The target is hydrophobin from Agaricomycetes.

Target sequence: MMLKAQLAVLLPMISSAIAICPGFNFGVGNVIPLGNGVNRWNVYNSNCDVVDGLTTNQNPCTSGTFGCTPPPILFNRYTNSFTGLIYNCRPDPNSGRCGNDVISVCCRNDGN

Starting minibinder sequence: SKERDLEVINEDIVKKQERFEARQRRIRALRAESRRARRDGDDDDEERRERARQIRTLIRVNRILFRQLEILLAMREALS

Structure prediction before any mutation:
Amino acid sequence: MMLKAQLAVLLPMISSAIAICPGFNFGVGNVIPLGNGVNRWNVYNSNCDVVDGLTTNQNPCTSGTFGCTPPPILFNRYTNSFTGLIYNCRPDPNSGRCGNDVISVCCRNDGN
Amino acid sequence: SKERDLEVINEDIVKKQERFEARQRRIRALRAESRRARRDGDDDDEERRERARQIRTLIRVNRILFRQLEILLAMREALS
């Protein structure tokens, strides 16, 4: 109950001028540690809406949502949990950020 | 905090349950379509194969969601 009023604020993000991952379908944010070994990653569309994500205390590379490079670990594959479509991910110099969440990889279905 | 952790976990559970149930409904609809087409004797081979491919994809995604929901539910139990 204590957080309800704060969470009822604004669902729509400021959509103008914010552009992440130009030329890609999605951006994956950085790890959000929730304590006790629990981590969250958000998946954003180009307007910085959270459209998917993973919350887990397990290895995210075995989650089914993300695939990973060999160490140093980066997400190199994203499976959309709504459609089942697979997107290839890589760092991009123009990835940007959504609020305080720095985008670590950009993902697209490039025909592969 | 424990309260924030539980809020994030609960929100993810709700979203993933909704997606899981929506895909279960879609699978059932595709299977019903295949039964109707077979009964009516006009089931095009390409359309039948496409429905089968869609069903397999939806089942795979729902297996992923189910495993993630099991983990989320276990995390919630451990924190509550």

However plausible they look, all structures and binding effects here are predictions, not measurements.

## Arg23→Asn

Would Arg23→Asn leave the binder holding the target any differently from its parent, the starting design?

Prediction: Yes, more strongly. On the binder's first helix, Arg23 hydrogen-bonds to the backbone of target Ser81 and Phe82 and leans against Phe82. Asn23 keeps only the Ser81 bond, and binder Val61 loses touch with target Gly84. Lost contacts do not explain a gain, though a compact polar residue may fit this loop more easily. This variant becomes the parent.

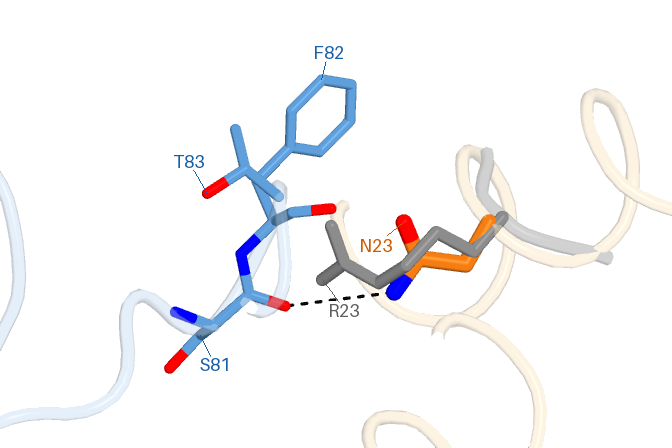
Arg23→Asn beside target Ser81, Phe82 and Thr83, with the old side chain gray, the new one orange and target residues blue. Here and below, any dashes link polar atoms that lie close in one sampled model; the description keeps to bonds found in a majority of the models.

## Arg19→Tyr + Leu72→Ser

Is binding better after Arg19→Tyr + Leu72→Ser, or not?

Prediction: It is worse than the parent's. On the first helix, Arg19 forms a salt bridge with target Asp52 and a hydrogen bond to the Val51 backbone; tyrosine trades both for contact with target Phe82. On the second helix, Ser72 hardly reaches target Thr55, where leucine rests. Nearby contacts also shift, and either edit could be responsible. Neither is kept.

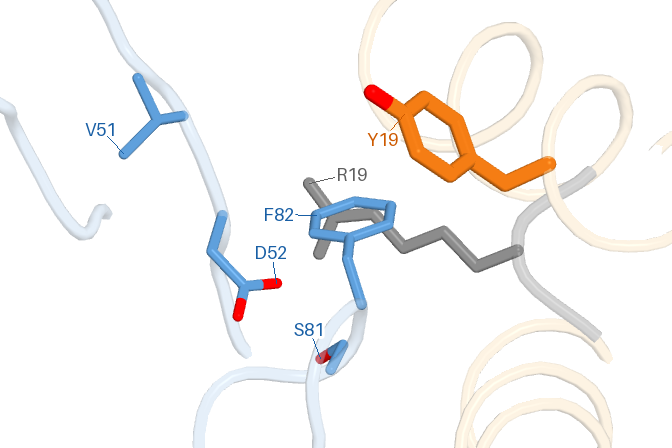
Arg19→Tyr with target Val51, Asp52, Ser81 and Phe82.

## Asp5→Trp + Arg67→Ser

Would Asp5→Trp + Arg67→Ser hurt how this binder sticks to the target?

Prediction: No, likely no real effect. Early in the first helix, tryptophan lies against target Leu34 as aspartate does, finding no further partner despite its size. On the second helix, Arg67 only grazes target Ser63, so serine has little to lose. The parent stays.

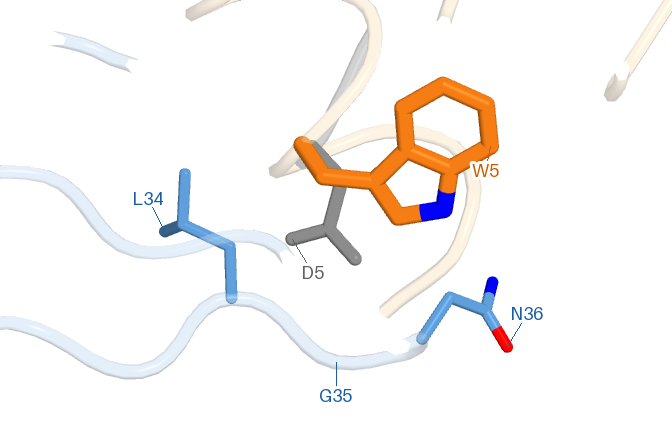
Asp5→Trp with target Leu34, Gly35 and Asn36.

## Ile71→Gln

Does the Ile71→Gln variant retain, exceed or fall short of the parent's binding?

Prediction: It falls short. Ile71, on the second helix, rests against Gln58 in a target loop. Glutamine gives this up and hydrogen-bonds to target Thr56. The new bond apparently does not repay the lost packing, and the edit is dropped.

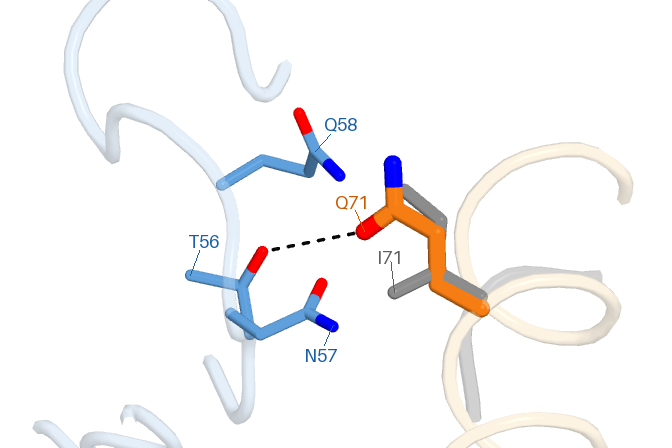
Ile71→Gln with target Thr56, Asn57 and Gln58.

## Gln68→Glu

Does the Gln68→Glu variant show enhanced affinity over the parent?

Prediction: No, greatly diminished. From the second helix, Gln68 touches target Leu54 and hydrogen-bonds to Thr65 and the Ser63 backbone. With glutamate, the binder cannot be reliably placed on the target. Glutamate has nearly the same shape but lacks the amide's hydrogen-bond donor and carries a charge that is probably costly to bury. Gln68 stays.

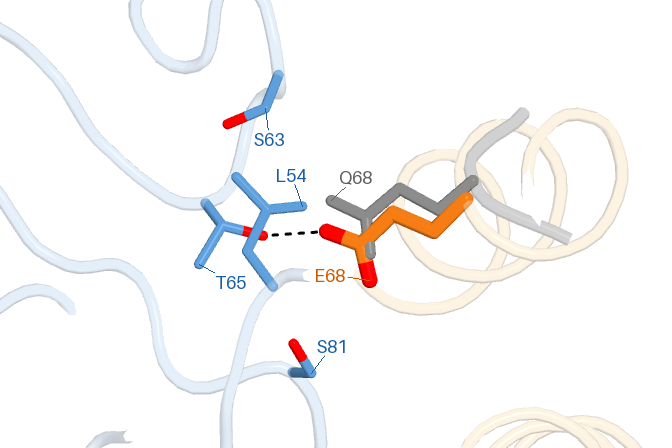
Gln68→Glu with target Leu54, Ser63, Thr65 and Ser81.

## Lys16→Leu

Does Lys16→Leu improve binding, or is it a liability?

Prediction: It is a severe liability. Lys16, on the first helix, sits near the like-charged target Arg40, but also hydrogen-bonds to the backbone of target Gly53. Leucine can neither repel the one nor bond to the other, and no dependable bound arrangement emerges. The bond seems to matter more than the repulsion, and the parent keeps lysine.

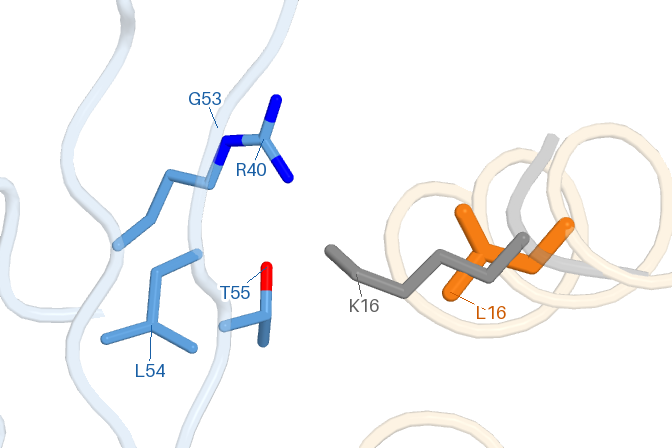
Lys16→Leu with target Arg40, Gly53, Leu54 and Thr55.

## Gln68→Ile

Would Gln68→Ile make the binder hold the target any differently from the parent?

Prediction: Yes, far more weakly. The binder adopts a different pose, in which Ile68 has no lasting target contact. Isoleucine cannot supply glutamine's hydrogen bonds to target Ser63 and Thr65. Together with the glutamate result, this suggests the site favors a neutral, polar side chain. The edit is discarded.

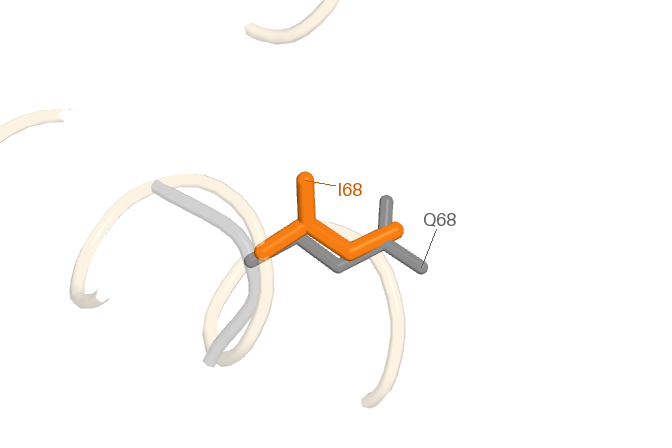
Gln68→Ile, with the old binder laid onto the new pose.

## Lys16→Glu + Thr57→His

Is binding better after Lys16→Glu + Thr57→His, or not?

Prediction: It is much worse, and the modelled complex is too uncertain to read. Glutamate might look like a partner for target Arg40, but it cannot donate lysine's hydrogen bond to target Gly53. That fits the leucine result, although replacing Thr57, which touches target Gly84 from the second helix, may contribute. The parent is unchanged.

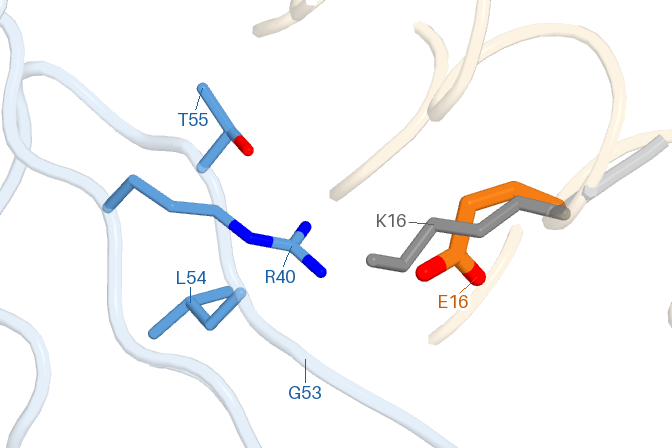
Lys16→Glu, laid onto the earlier design's pose, with target Arg40, Gly53, Leu54 and Thr55.

## Asp5→Ile

Would Asp5→Ile hurt the binder's grip on the target?

Prediction: No, it should actually help. Aspartate meets only target Leu34, whereas isoleucine nestles against Leu34, Gly35, Asn36 and Val38. Binder Leu79 also picks up a contact with target Asn36. A branched, nonpolar side chain plausibly covers this largely hydrophobic patch better than a carboxylate or tryptophan's flat ring. This variant becomes the parent.

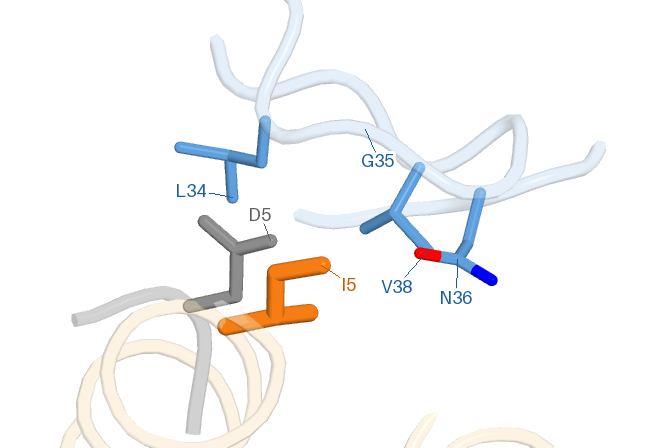
Asp5→Ile with target Leu34, Gly35, Asn36 and Val38.

## Ser1→Leu + Arg19→Glu

Does Ser1→Leu + Arg19→Glu retain, exceed or fall short of the parent's binding?

Prediction: It falls far short, with no trustworthy placement of the binder. Ser1, at the binder's tip, has no stable target contact, while Arg19 engages target Val51, Asp52 and Phe82. Glutamate would set a negative charge beside Asp52, making it the likelier cause, though the edits are not tested apart. Both are dropped.

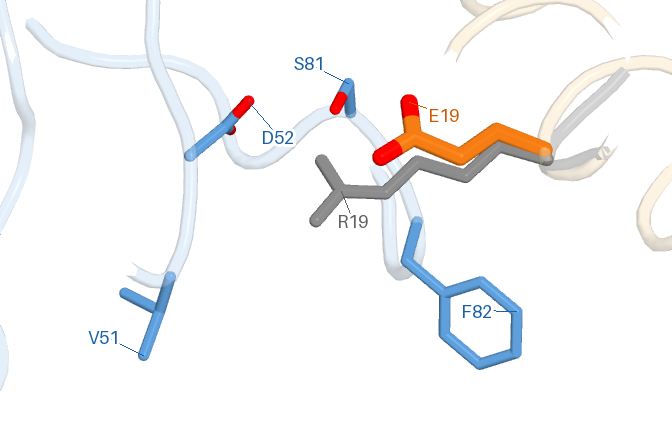
Arg19→Glu, laid onto the earlier design's pose, with target Val51, Asp52, Ser81 and Phe82.

## Ile64→Val + Met75→Leu

Does the Ile64→Val + Met75→Leu variant show higher affinity than the parent?

Prediction: No, comparable. Both second-helix edits preserve nonpolar character. Val64 still meets target Gly64, and Leu75 keeps methionine's contacts with target Val38, Thr56 and Asn57 while losing Thr55. Most of the packing survives, which may explain the tolerance. Neither edit is carried forward.

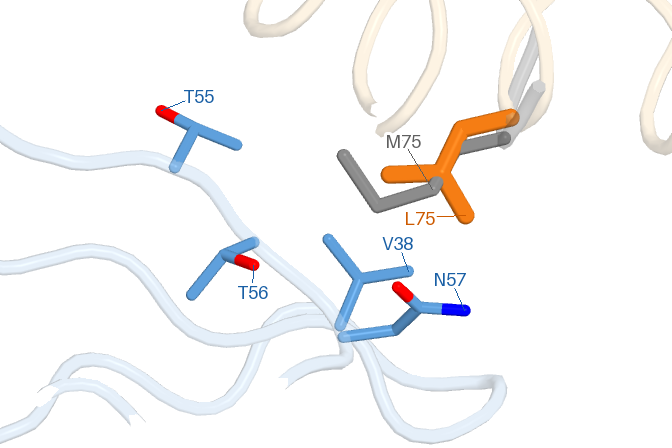
Met75→Leu with target Val38, Thr55, Thr56 and Asn57.

## Ile71→Asn

Does Ile71→Asn improve binding, or is it a liability?

Prediction: Neither; it is about neutral. Asparagine keeps isoleucine's contact with target Gln58 and adds hydrogen bonds to Thr56 and Asn57. Elsewhere, binder Arg19 loses its bonds to target Val51 and Asp52. Staying against Gln58 may be why asparagine is tolerated where glutamine is not. The parent retains Ile71.

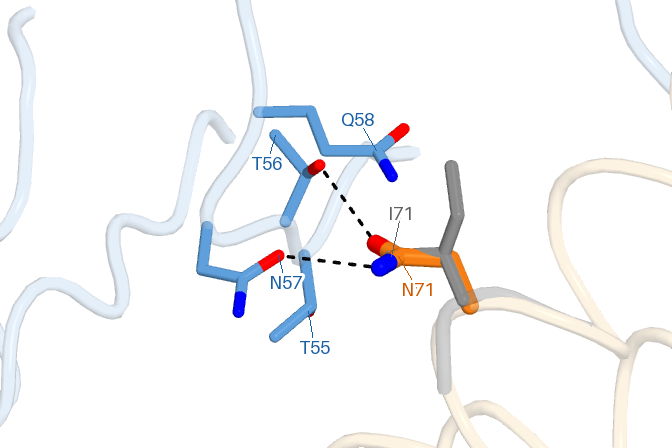
Ile71→Asn with target Thr55, Thr56, Asn57 and Gln58.

## Gln24→Arg + Thr57→Arg

Would Gln24→Arg + Thr57→Arg leave the design binding any differently from the parent?

Prediction: Yes, more strongly. Position 24, on the first helix, makes no persistent target contact before or after. At position 57, threonine reaches only target Gly84, while the longer arginine also reaches Leu85. Binder Leu58 gains contact with target Thr83, and binder Arg60 bonds to the Gly84 backbone, although binder Arg19 lets go of target Val51 and Asp52. A closer fit along target residues 83–85 may explain the gain, but neither edit can be credited alone. Both enter the parent.

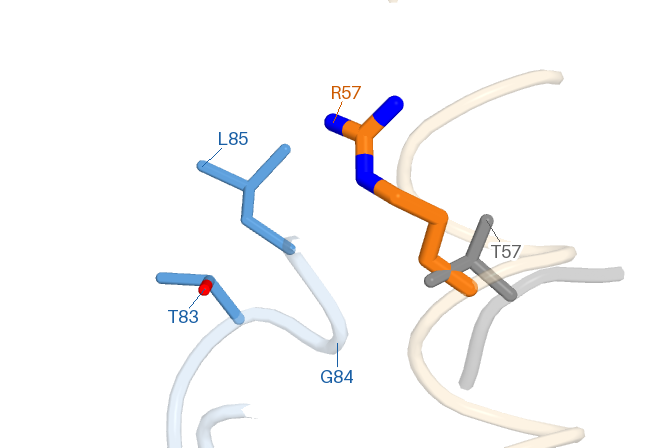
Thr57→Arg with target Thr83, Gly84 and Leu85.

## Asn23→Phe

Is binding better after Asn23→Phe, or not?

Prediction: It is worse. Phenylalanine lies against target Ser81 and Phe82 but forfeits asparagine's hydrogen bond to the Ser81 backbone. Binder Asp12 also loses target Thr55, and binder Leu58 loses target Thr83. Arginine and phenylalanine both reach Phe82 and both trail asparagine, suggesting that bulk here disturbs how the binder sits. Asn23 stays.

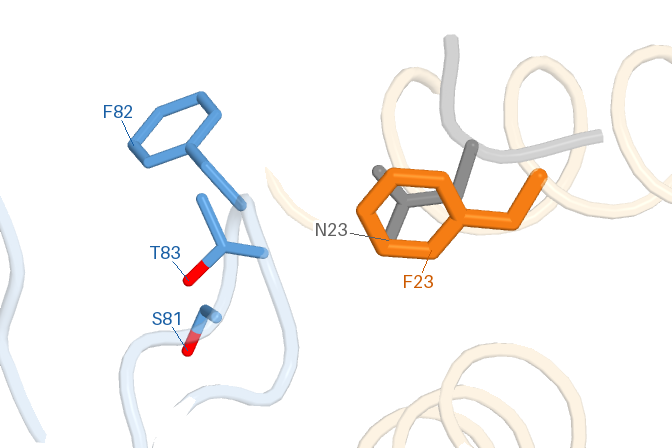
Asn23→Phe with target Ser81, Phe82 and Thr83.

## Lys2→Gly + Arg19→Met

Would Lys2→Gly + Arg19→Met hurt how the binder sticks?

Prediction: No, probably little effect. Lys2, at the start of the first helix, merely brushes target Asn36, and glycine loses that touch. In this parent, Arg19 already lacks its salt bridge and rests against target Ser81 and Phe82. Methionine, also long and flexible, keeps those contacts and adds target Asp52, so a positive charge seems dispensable here. Neither edit is adopted.

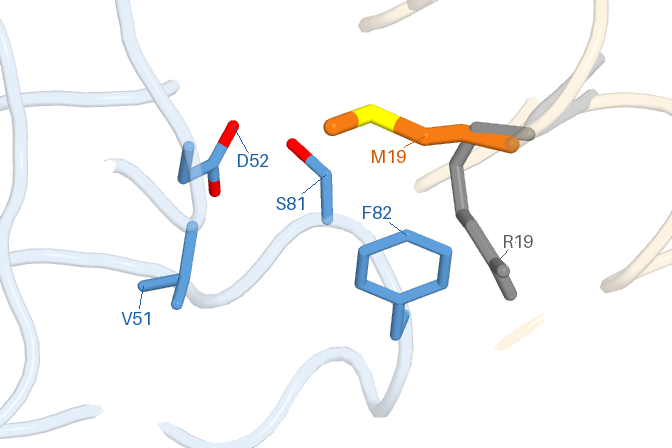
Arg19→Met with target Val51, Asp52, Ser81 and Phe82.

## Asp12→Tyr + Arg19→Ile

Does Asp12→Tyr + Arg19→Ile retain, exceed or fall short of the parent's binding?

Prediction: It falls far short. Asp12, on the first helix, forms a salt bridge with target Arg40 and a hydrogen bond to Thr55, while binder Arg19 lies along target Ser81 and Phe82. The variant sits differently, with neither new residue steadily touching the target. Losing the aspartate's bonds is a plausible cause, but isoleucine may share the blame. The parent stands.

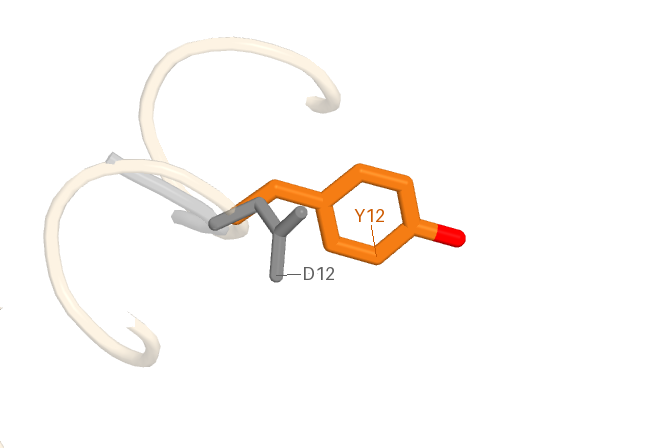
Asp12→Tyr, with the old binder laid onto the new pose.

## Glu21→Ala + Arg60→His

Does the Glu21→Ala + Arg60→His variant show enhanced affinity over the parent?

Prediction: No, comparable. Position 21, on the first helix, has no regular target partner as either residue. On the second helix, histidine loses Arg60's hydrogen bond to the backbone of target Gly84, which suggests that this bond contributes little. The edits are not kept.

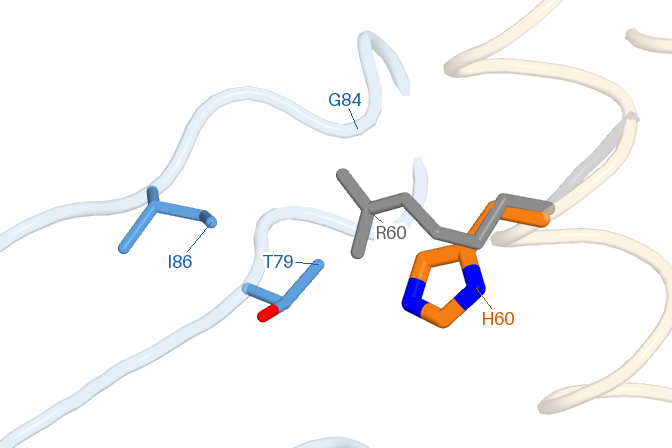
Arg60→His with target Thr79, Gly84 and Ile86.

## Which design comes out best?

The best design carries Asp5→Ile + Arg23→Asn + Gln24→Arg + Thr57→Arg. It is predicted to bind far better than the start, and its interface is modelled with confidence.

Final sequence: SKERILEVINEDIVKKQERFEANRRRIRALRAESRRARRDGDDDDEERRERARQIRRLIRVNRILFRQLEILLAMREALS

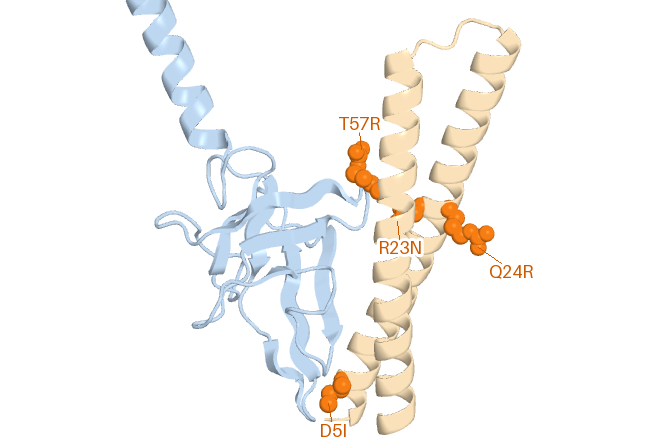
The whole final complex, with the target pale blue, the binder pale orange and side chains that differ from the start as orange spheres.

## What does this target want from a binder?

The predictions favor a polar center on the binder's two helices. Gln68 offers a neutral amide to target Ser63 and Thr65, and Lys16 donates a hydrogen bond to the backbone of target Gly53. Binder Asp12, paired with target Arg40 and Thr55, probably belongs with them, although it is never edited alone.

Around that center, they favor a branched hydrophobic residue at binder position 5, against target Leu34 and Val38, and a compact hydrogen-bonding residue at 23, beside target Ser81. Arginine at 57, reaching target Leu85, is favored in combination with binder Arg24. Position 71 does best when it stays against target Gln58, and positions 64 and 75 tolerate conservative nonpolar replacements.

The predictions argue against glutamate or isoleucine at binder position 68, losing lysine at 16, bulk at 23, glutamine at 71 and, probably, a negative charge at 19. They also caution against removing an apparent charge clash, or adding a hydrogen bond, without checking which existing contact is given up.